# Side-chain requirements of a minibinder against a DinB family protein

The target is a DinB family protein from Alphaproteobacteria.

Target sequence: MIALLLLAFPVAALAQQSHQSHDMAGHEAGVQQHTTSTSIPTETGQDAFATITEIVKLLQNDPETDWSKVSIDALREHLVDMNEVTLNSATKTIESDNSVGFNVTGVGRTIAAIQRMVTAHAPMLAAETGWSVDTNTNDEGATMTIATSNKTELEKIKALGFYGVMTIGAHHQMHHMMMATGMNPH

Starting binder sequence: MSFFELLKKFAEIYEKNGKDKDAAFEEFKKYFSENYGFQFDEDDEYINGLFYLFFLQMRRLYKYYYLR

A model of the two together, with the target as the first chain:
């Protein structure tokens, strides 16, 4: 959940990547291929730093934080993985009677990012939505299969696609709660 | 399960453990392992680090909804 909330804010930061055209040449989709790598670590680094800053503030303001369990390195790696998957993966959608499957593939470093992202997210997604989420990794990335008996939810999953499903969840509930109480994770 | 039902489940675990953050954290990990097939390799800094941040956010929300 906190990873989903953190991803929801980084997802907004990834969307702001397209709104921050003056921050770095190549933030816009077409210009990003001008960087020195097939992934775009410069954009991820700026968005990751902003996200990490907000999270460190939350951790420091909580007197019960167990600093021996905190890993900003893991958070940074996750934010990098999120950017790799969003920008450099490909998805094929496969429907079945009561499920929607996503075959997510990449090349090079994107493969491991897909595997880590799908593995880390699936249980949290299942816990928040009530969907049955099954995953497998393979040589080119991963598959994620989402099952529900609710036909309206199947249409929603299909419409969202893999990238939409990876952002669904606690973000909208956290947003409403923060607005209602003035609580702000920044 | 909705987000609020997940938060309710967190609250049950947290209160069952006397609001002891360390005991609640271990039981919340066990809940995810048993109910969602989530495997916690103690040497996997990536998964353990992310899940701890998730636990802390759930506890912040618990305090907001149940203790404010």
């Amino acid at each position: 959940m906190i990873a989903l909330l953190l991803l929801a804010f980084p997802v907004a930061a990834l969307a702001q990547q397209s709104h921050q055209s003056h921050d770095m040449a190549g933030h816009e989709a077409g210009v990003q291929q001008h960087t020195t790598s097939t992934s775009i670590p410069t954009e991820t680094g700026q968005d990751a730093f902003a996200t990490i800053t907000e999270i460190v503030k939350l951790l420091q303001n909580d007197p019960e934080t167990d600093w021996s369990k905190v890993s900003i390195d893991a958070l940074r790696e996750h934010l990098v993985d999120m950017n790799e998957v969003t920008l450099n993966s490909a998805t094929k959608t496969i429907e079945s009677d009561n499920s929607v499957g996503f075959n997510v593939t990449g090349v090079g470093r994107t493969i491991a990012a897909i595997q880590r992202m799908v593995t880390a997210h699936a249980p949290m997604l299942a816990a928040e939505t009530g969907w049955s989420v099954d995953t497998n990794t393979n040589d080119e990335g991963a598959t994620m299969t989402i099952a529900t008996s609710n036909k309206t939810e199947l249409e929603k999953i299909k419409a969202l696609g893999f990238y939409g499903v990876m952002t669904i969840g606690a973000h909208h509930q956290m947003h409403h709660m923060m607005m209602a109480t003035g609580m702000n994770p920044h | 399960m909705s987000f609020f039902e997940l938060l309710k489940k967190f609250a049950e675990i947290y209160e069952k453990n006397g609001k002891d953050k360390d005991a609640a954290f271990e039981e919340f990990k066990k809940y995810f392992s048993e109910n969602y097939g989530f495997q916690f390799d103690e040497d996997d800094e990536y998964i353990n680090g992310l899940f701890y941040l998730f636990f802390l956010q759930m506890r912040r929300l618990y305090k907001y909804y149940y203790l404010r």

Every structure and binding outcome described here is a computational prediction, not a measurement.

## 1. Variant p.Leu50Phe

In the starting design, which is the first reference, Leu50 of binder helix 3 rests against target His78. Replacing it with phenylalanine is predicted to weaken binding, and the mutation is dropped. The variant cannot be placed reliably on the target, so crowding by the larger ring is only a possible explanation.

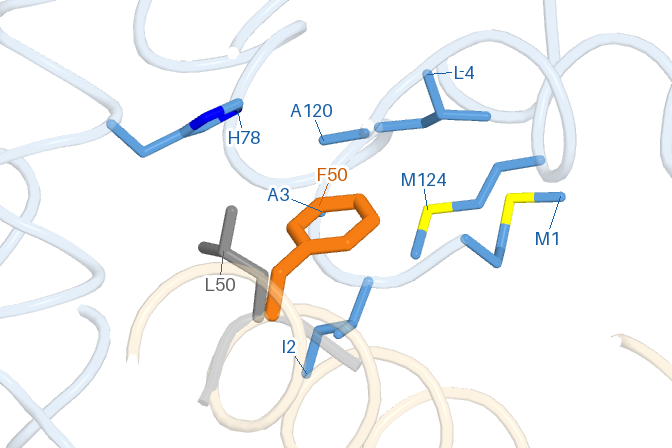
Mutation p.Leu50Phe is overlaid on the reference pose, with the old side chain gray, the new one orange and target residues, including His78 and Met124, blue. These views use one predicted model apiece and draw its polar contacts as dashes; the discussion ignores those that don't recur across predictions.

## 2. Variant p.Glu45Ile

Binder Glu45, in helix 3, touches and hydrogen-bonds to target Ser71, but lies near the like charge of target Asp73. Isoleucine is predicted to be harmless but no improvement, so the reference stands. Relief of repulsion may offset the lost hydrogen bond, although the variant's pose is too uncertain to tell.

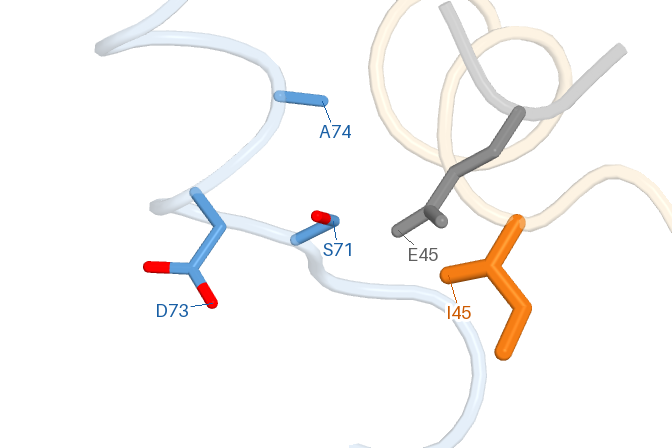
Mutation p.Glu45Ile is shown with target Ser71, Asp73 and Ala74.

## 3. Variant p.Phe3Pro

Phe3, in binder helix 1, contacts target Ala170 and Gln173. With proline, the modelled interaction is about as strong as before, and the reference is retained. Pro3 meets target Gln173 and Met174, while binder Phe4 gains a contact with target Met177, which may compensate for the missing aromatic ring.

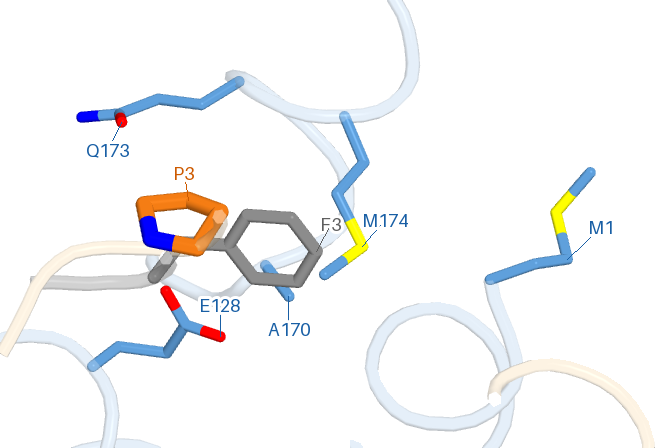
Mutation p.Phe3Pro is shown with target Ala170, Gln173 and Met174.

## 4. Variant p.Phe55Asp

Binder Phe55 lies in helix 3 and has no persistent contact with the target. Aspartate here is computed to be unfavorable and is not kept. No dependable pose emerges, and interface contacts do not explain the loss; the ring may support the binder's own fold.

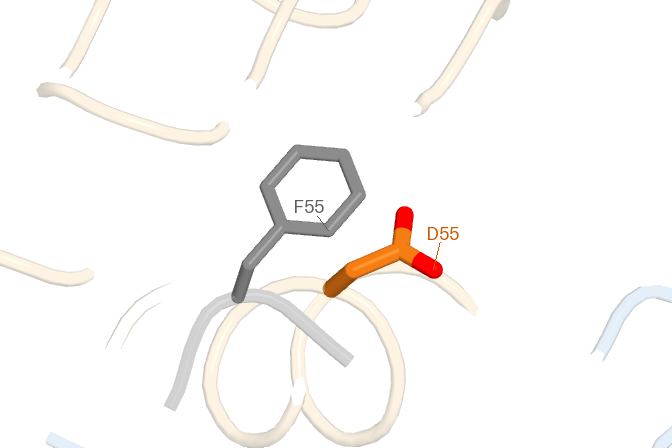
Mutation p.Phe55Asp is overlaid on the reference pose, with no target residue near enough to draw.

## 5. Variant p.Tyr64Glu

Near the end of binder helix 3, Tyr64 leans on target Thr181. Glutamate leaves predicted binding essentially unchanged and is not adopted. It only grazes target Met183, suggesting that the aromatic contact here contributes little.

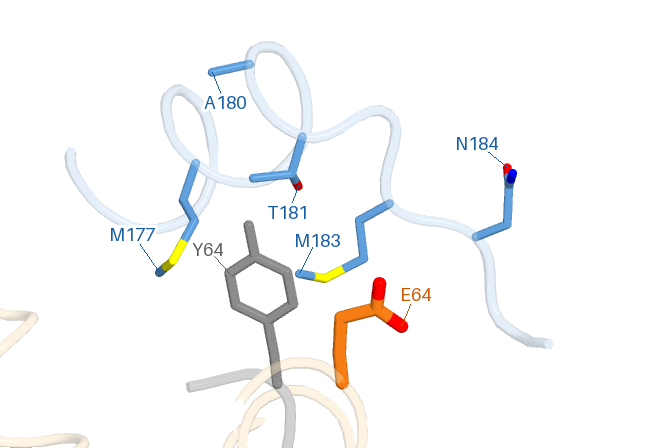
Mutation p.Tyr64Glu is shown with target Ala180, Thr181 and Met183.

## 6. Variant p.Phe55Met

Binder Phe55, which lacks a stable partner on the target, now becomes methionine. The mutation is predicted to be harmful, so phenylalanine stays. The pose is again unreliable. Since a charged and a hydrophobic replacement both fare worse, the binder may need the ring's shape, and not just its hydrophobicity.

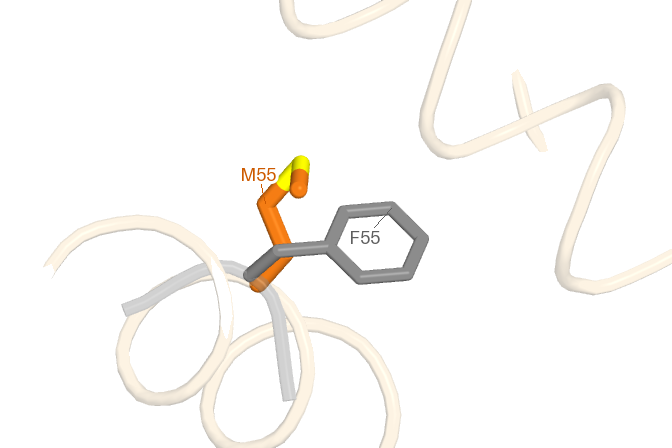
Mutation p.Phe55Met is shown with no target residue within drawing distance.

## 7. Variant p.Phe54Tyr

Phe54, in binder helix 3, sits against target Met1 and Met124. Tyrosine is predicted to strengthen binding, and this variant becomes the reference.

Tyr54 keeps the contact with target Met124, though not Met1, and hydrogen-bonds to target Glu128. Binder Phe3 also comes against Glu128 and forms a backbone-to-backbone hydrogen bond with it, while binder Leu53 loses touch with target Leu6. The gain probably arises because the hydroxyl finds a polar partner while the ring preserves nonpolar packing.

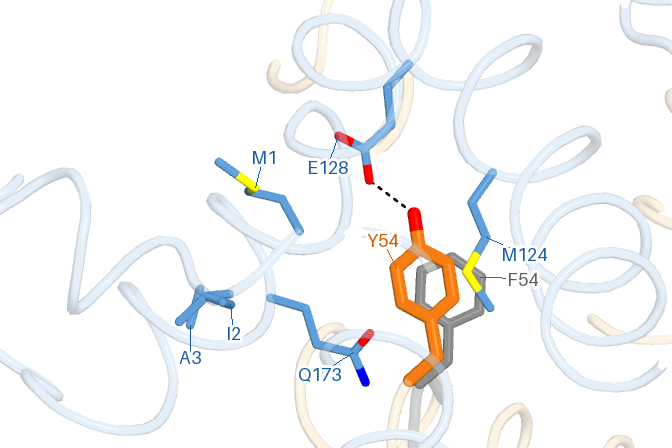
Mutation p.Phe54Tyr is shown with target Met1, Met124 and Glu128.

## 8. Variant p.Leu53Met

Leu53 of binder helix 3 nestles against target Leu59 and Leu75. The modelled interaction gets weaker with methionine, so leucine remains. Met53 only brushes target Ile55, Leu59 and Ser71, which suggests that branched leucine fits this hydrophobic patch better than a flexible, unbranched chain.

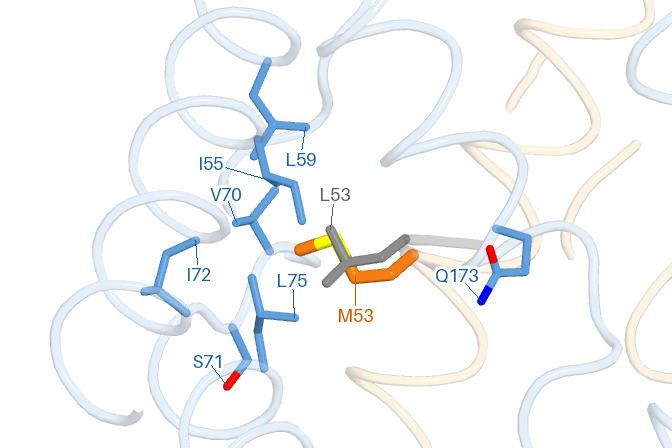
Mutation p.Leu53Met is shown with target Ile55, Leu59, Ser71 and Leu75.

## 9. Variant p.Phe25Tyr

In binder helix 2, Phe25 lies against target Lys69. The tyrosine variant is expected to be a stronger binder and becomes the reference, carrying Tyr54 with it. Tyr25 touches the same lysine, so the contacts do not account for the gain. A more polar ring may simply suit this charged neighborhood.

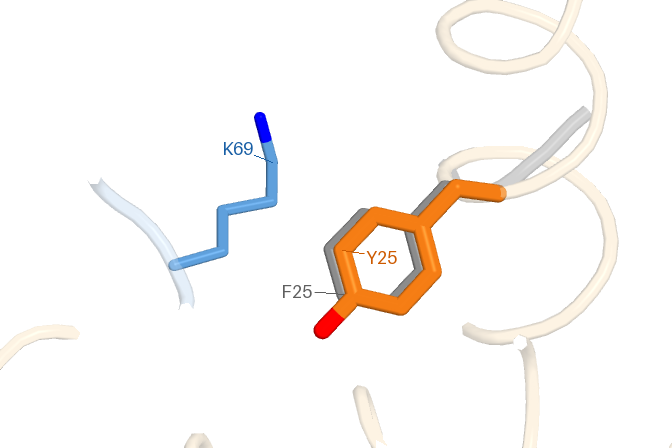
Mutation p.Phe25Tyr is shown with target Lys69.

## 10. Variant p.Phe3Asn

In the current reference, binder Phe3 contacts target Glu128, His172 and His176 and shares a backbone hydrogen bond with Glu128. Asparagine is computed to be unfavorable and is discarded.

Asn3 still touches target Glu128 but loses the hydrogen bond and the histidine contacts. The binder also shifts, so that its Tyr46 no longer packs against target Asp81, nor its Leu61 against target His176. Because proline is tolerated, albeit in an earlier reference, nonpolar character may matter more here than aromaticity.

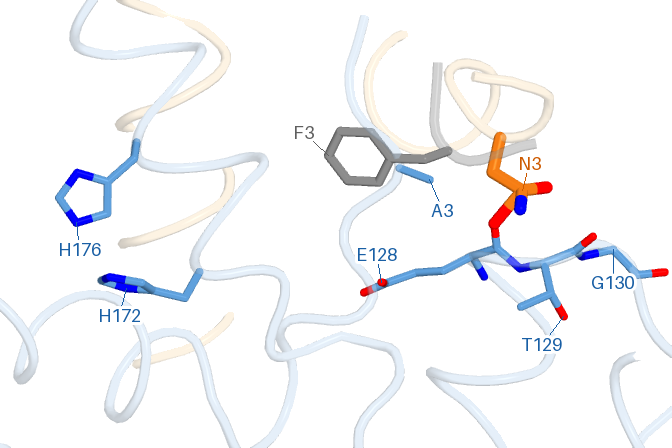
Mutation p.Phe3Asn is shown with target Glu128, His172 and His176.

## 11. Variant p.Phe38Met

Phe38, in the loop between binder helices 2 and 3, touches target Ala120 and Pro123. Methionine is predicted to strengthen binding greatly and joins Tyr25 and Tyr54 in the new reference. Met38 contacts only Pro123, so no added interaction explains so large an effect. A slimmer, more flexible side chain may let the loop settle more easily against the target helix.

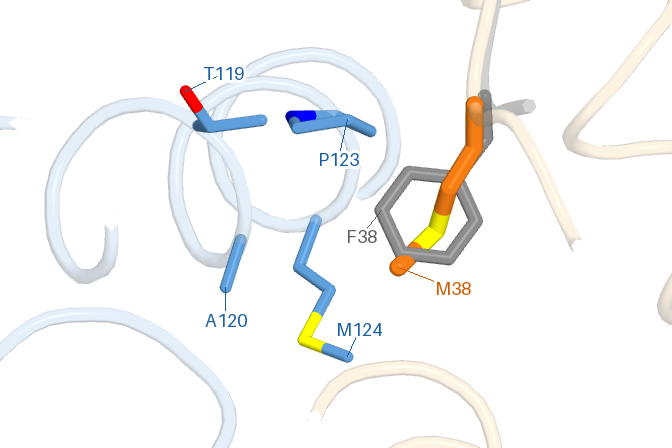
Mutation p.Phe38Met is shown with target Ala120 and Pro123.

## 12. Variant p.Phe32Val

Phe32 of binder helix 2 covers target Pro123, Met124 and Ala127. With valine, the modelled interaction gets much weaker, and the reference is unchanged.

Val32 makes no lasting target contact, and the binder moves. Packing is lost between binder Tyr46, Phe51 and Leu61 and target Asp81, Met124 and His176, respectively. Binder Leu61 instead meets target Met174, and binder Phe4 reaches target Met177. Valine is probably too short to span a nonpolar patch that helps orient the whole binder.

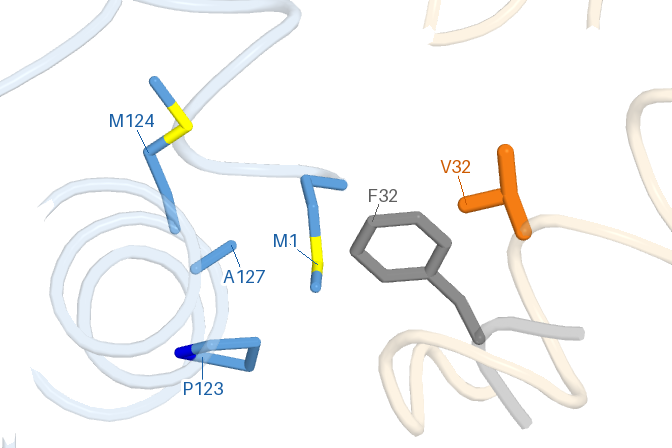
Mutation p.Phe32Val is shown with target Pro123, Met124 and Ala127.

## 13. Variant p.Leu50Ile

Binder Leu50, still against target His78, is exchanged for its isomer isoleucine. The mutation is predicted to be harmless, but brings no gain and is not carried forward. Ile50 keeps the same contact. Together with the phenylalanine result, this suggests a site that accepts different branching more readily than added bulk.

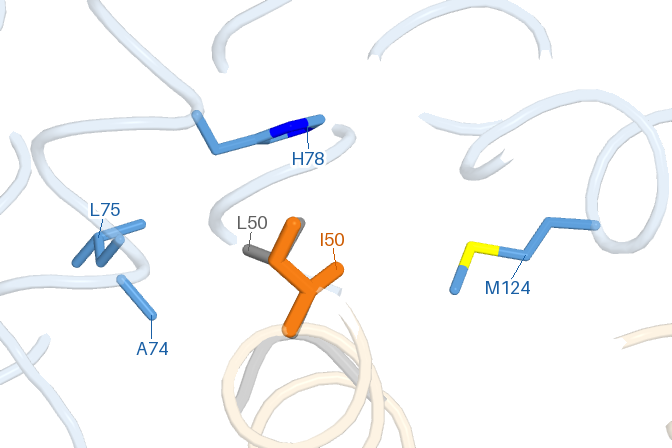
Mutation p.Leu50Ile is shown with target Ala74, Leu75 and His78.

## 14. Variant p.Arg60Tyr

In the reference, Arg60 of binder helix 3 lies against target Met177. The tyrosine variant is expected to be a weaker binder and is set aside. Tyr60 still contacts Met177, but binder Phe51 parts from target Met124. The rigid ring may therefore disturb packing elsewhere in a way that flexible arginine does not.

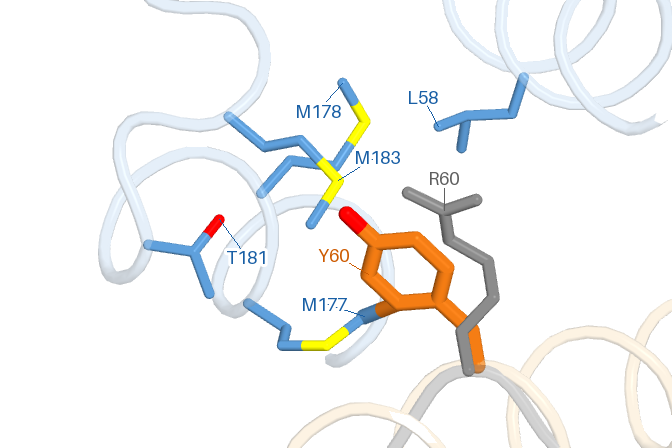
Mutation p.Arg60Tyr is shown with target Leu58, Met177 and Thr181.

## 15. Variant p.Leu6Arg

Leu6 of binder helix 1 touches target Ala127 and Glu128. Arginine is predicted to be harmful, and leucine is kept.

Arg6 retains these contacts and adds a salt bridge to target Glu128. However, binder Phe3 loses its packing and backbone hydrogen bond with that glutamate, and binder Phe51 loses target Met124. The new charge pair appears to be worth less than the interactions it displaces.

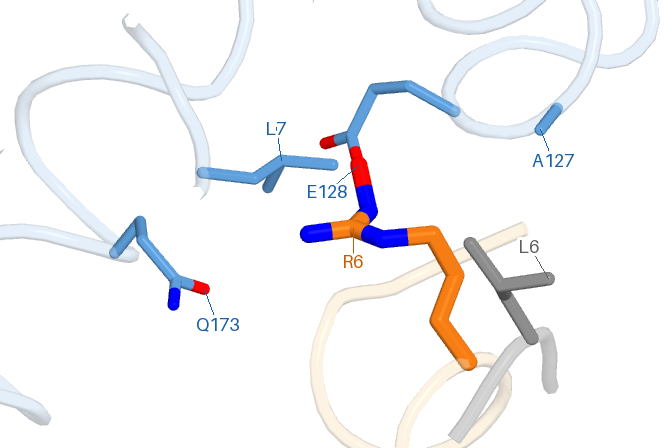
Mutation p.Leu6Arg is shown with target Ala127 and Glu128.

## The final design

The best design combines p.Phe25Tyr, p.Phe38Met and p.Phe54Tyr. It is expected to be a much stronger binder than the starting design, and its interface is modelled with confidence.

Final binder sequence: MSFFELLKKFAEIYEKNGKDKDAAYEEFKKYFSENYGMQFDEDDEYINGLFYLYFLQMRRLYKYYYLR

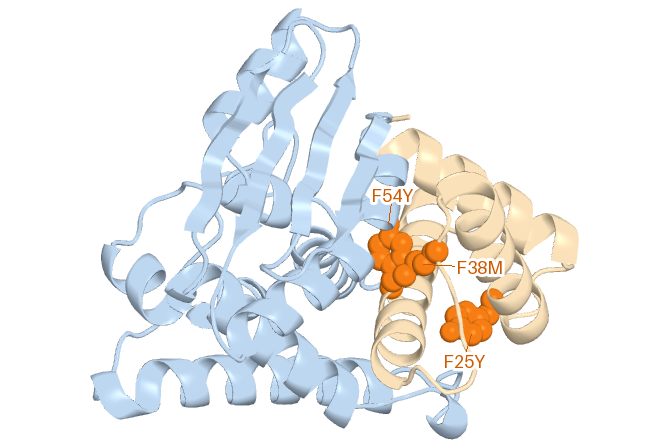
The final complex is shown with the target pale blue, the binder pale orange and the mutated side chains Tyr25, Met38 and Tyr54 as orange spheres.

## What the target asks of a binder

The predictions favor nonpolar coverage of target Pro123, Met124 and Ala127, with hydrogen bonds to nearby Glu128. On the binder, this means a large ring at position 32, methionine over phenylalanine at 38, tyrosine at 54 and nonpolar residues at 3 and 6. Elsewhere on the binder, they favor tyrosine at 25, leucine or isoleucine at 50, leucine at 53, phenylalanine at 55 and arginine over tyrosine at 60. Positions 45 and 64 each tolerate the replacement tried.

In the final model, binder Tyr46 also hydrogen-bonds to target His78 and Asp81, and binder Tyr52 to the backbone of target Asp66. Binder Arg59 forms salt bridges with target Asp62 and Glu64, and binder Lys63 with the latter. No variant tests how much these contribute.

The predictions argue against shrinking binder Phe32, adding bulk at position 50, or treating Phe55 as dispensable because it lacks target contacts. They also disfavor adding a salt bridge to target Glu128 at the expense of existing packing and backbone hydrogen bonding.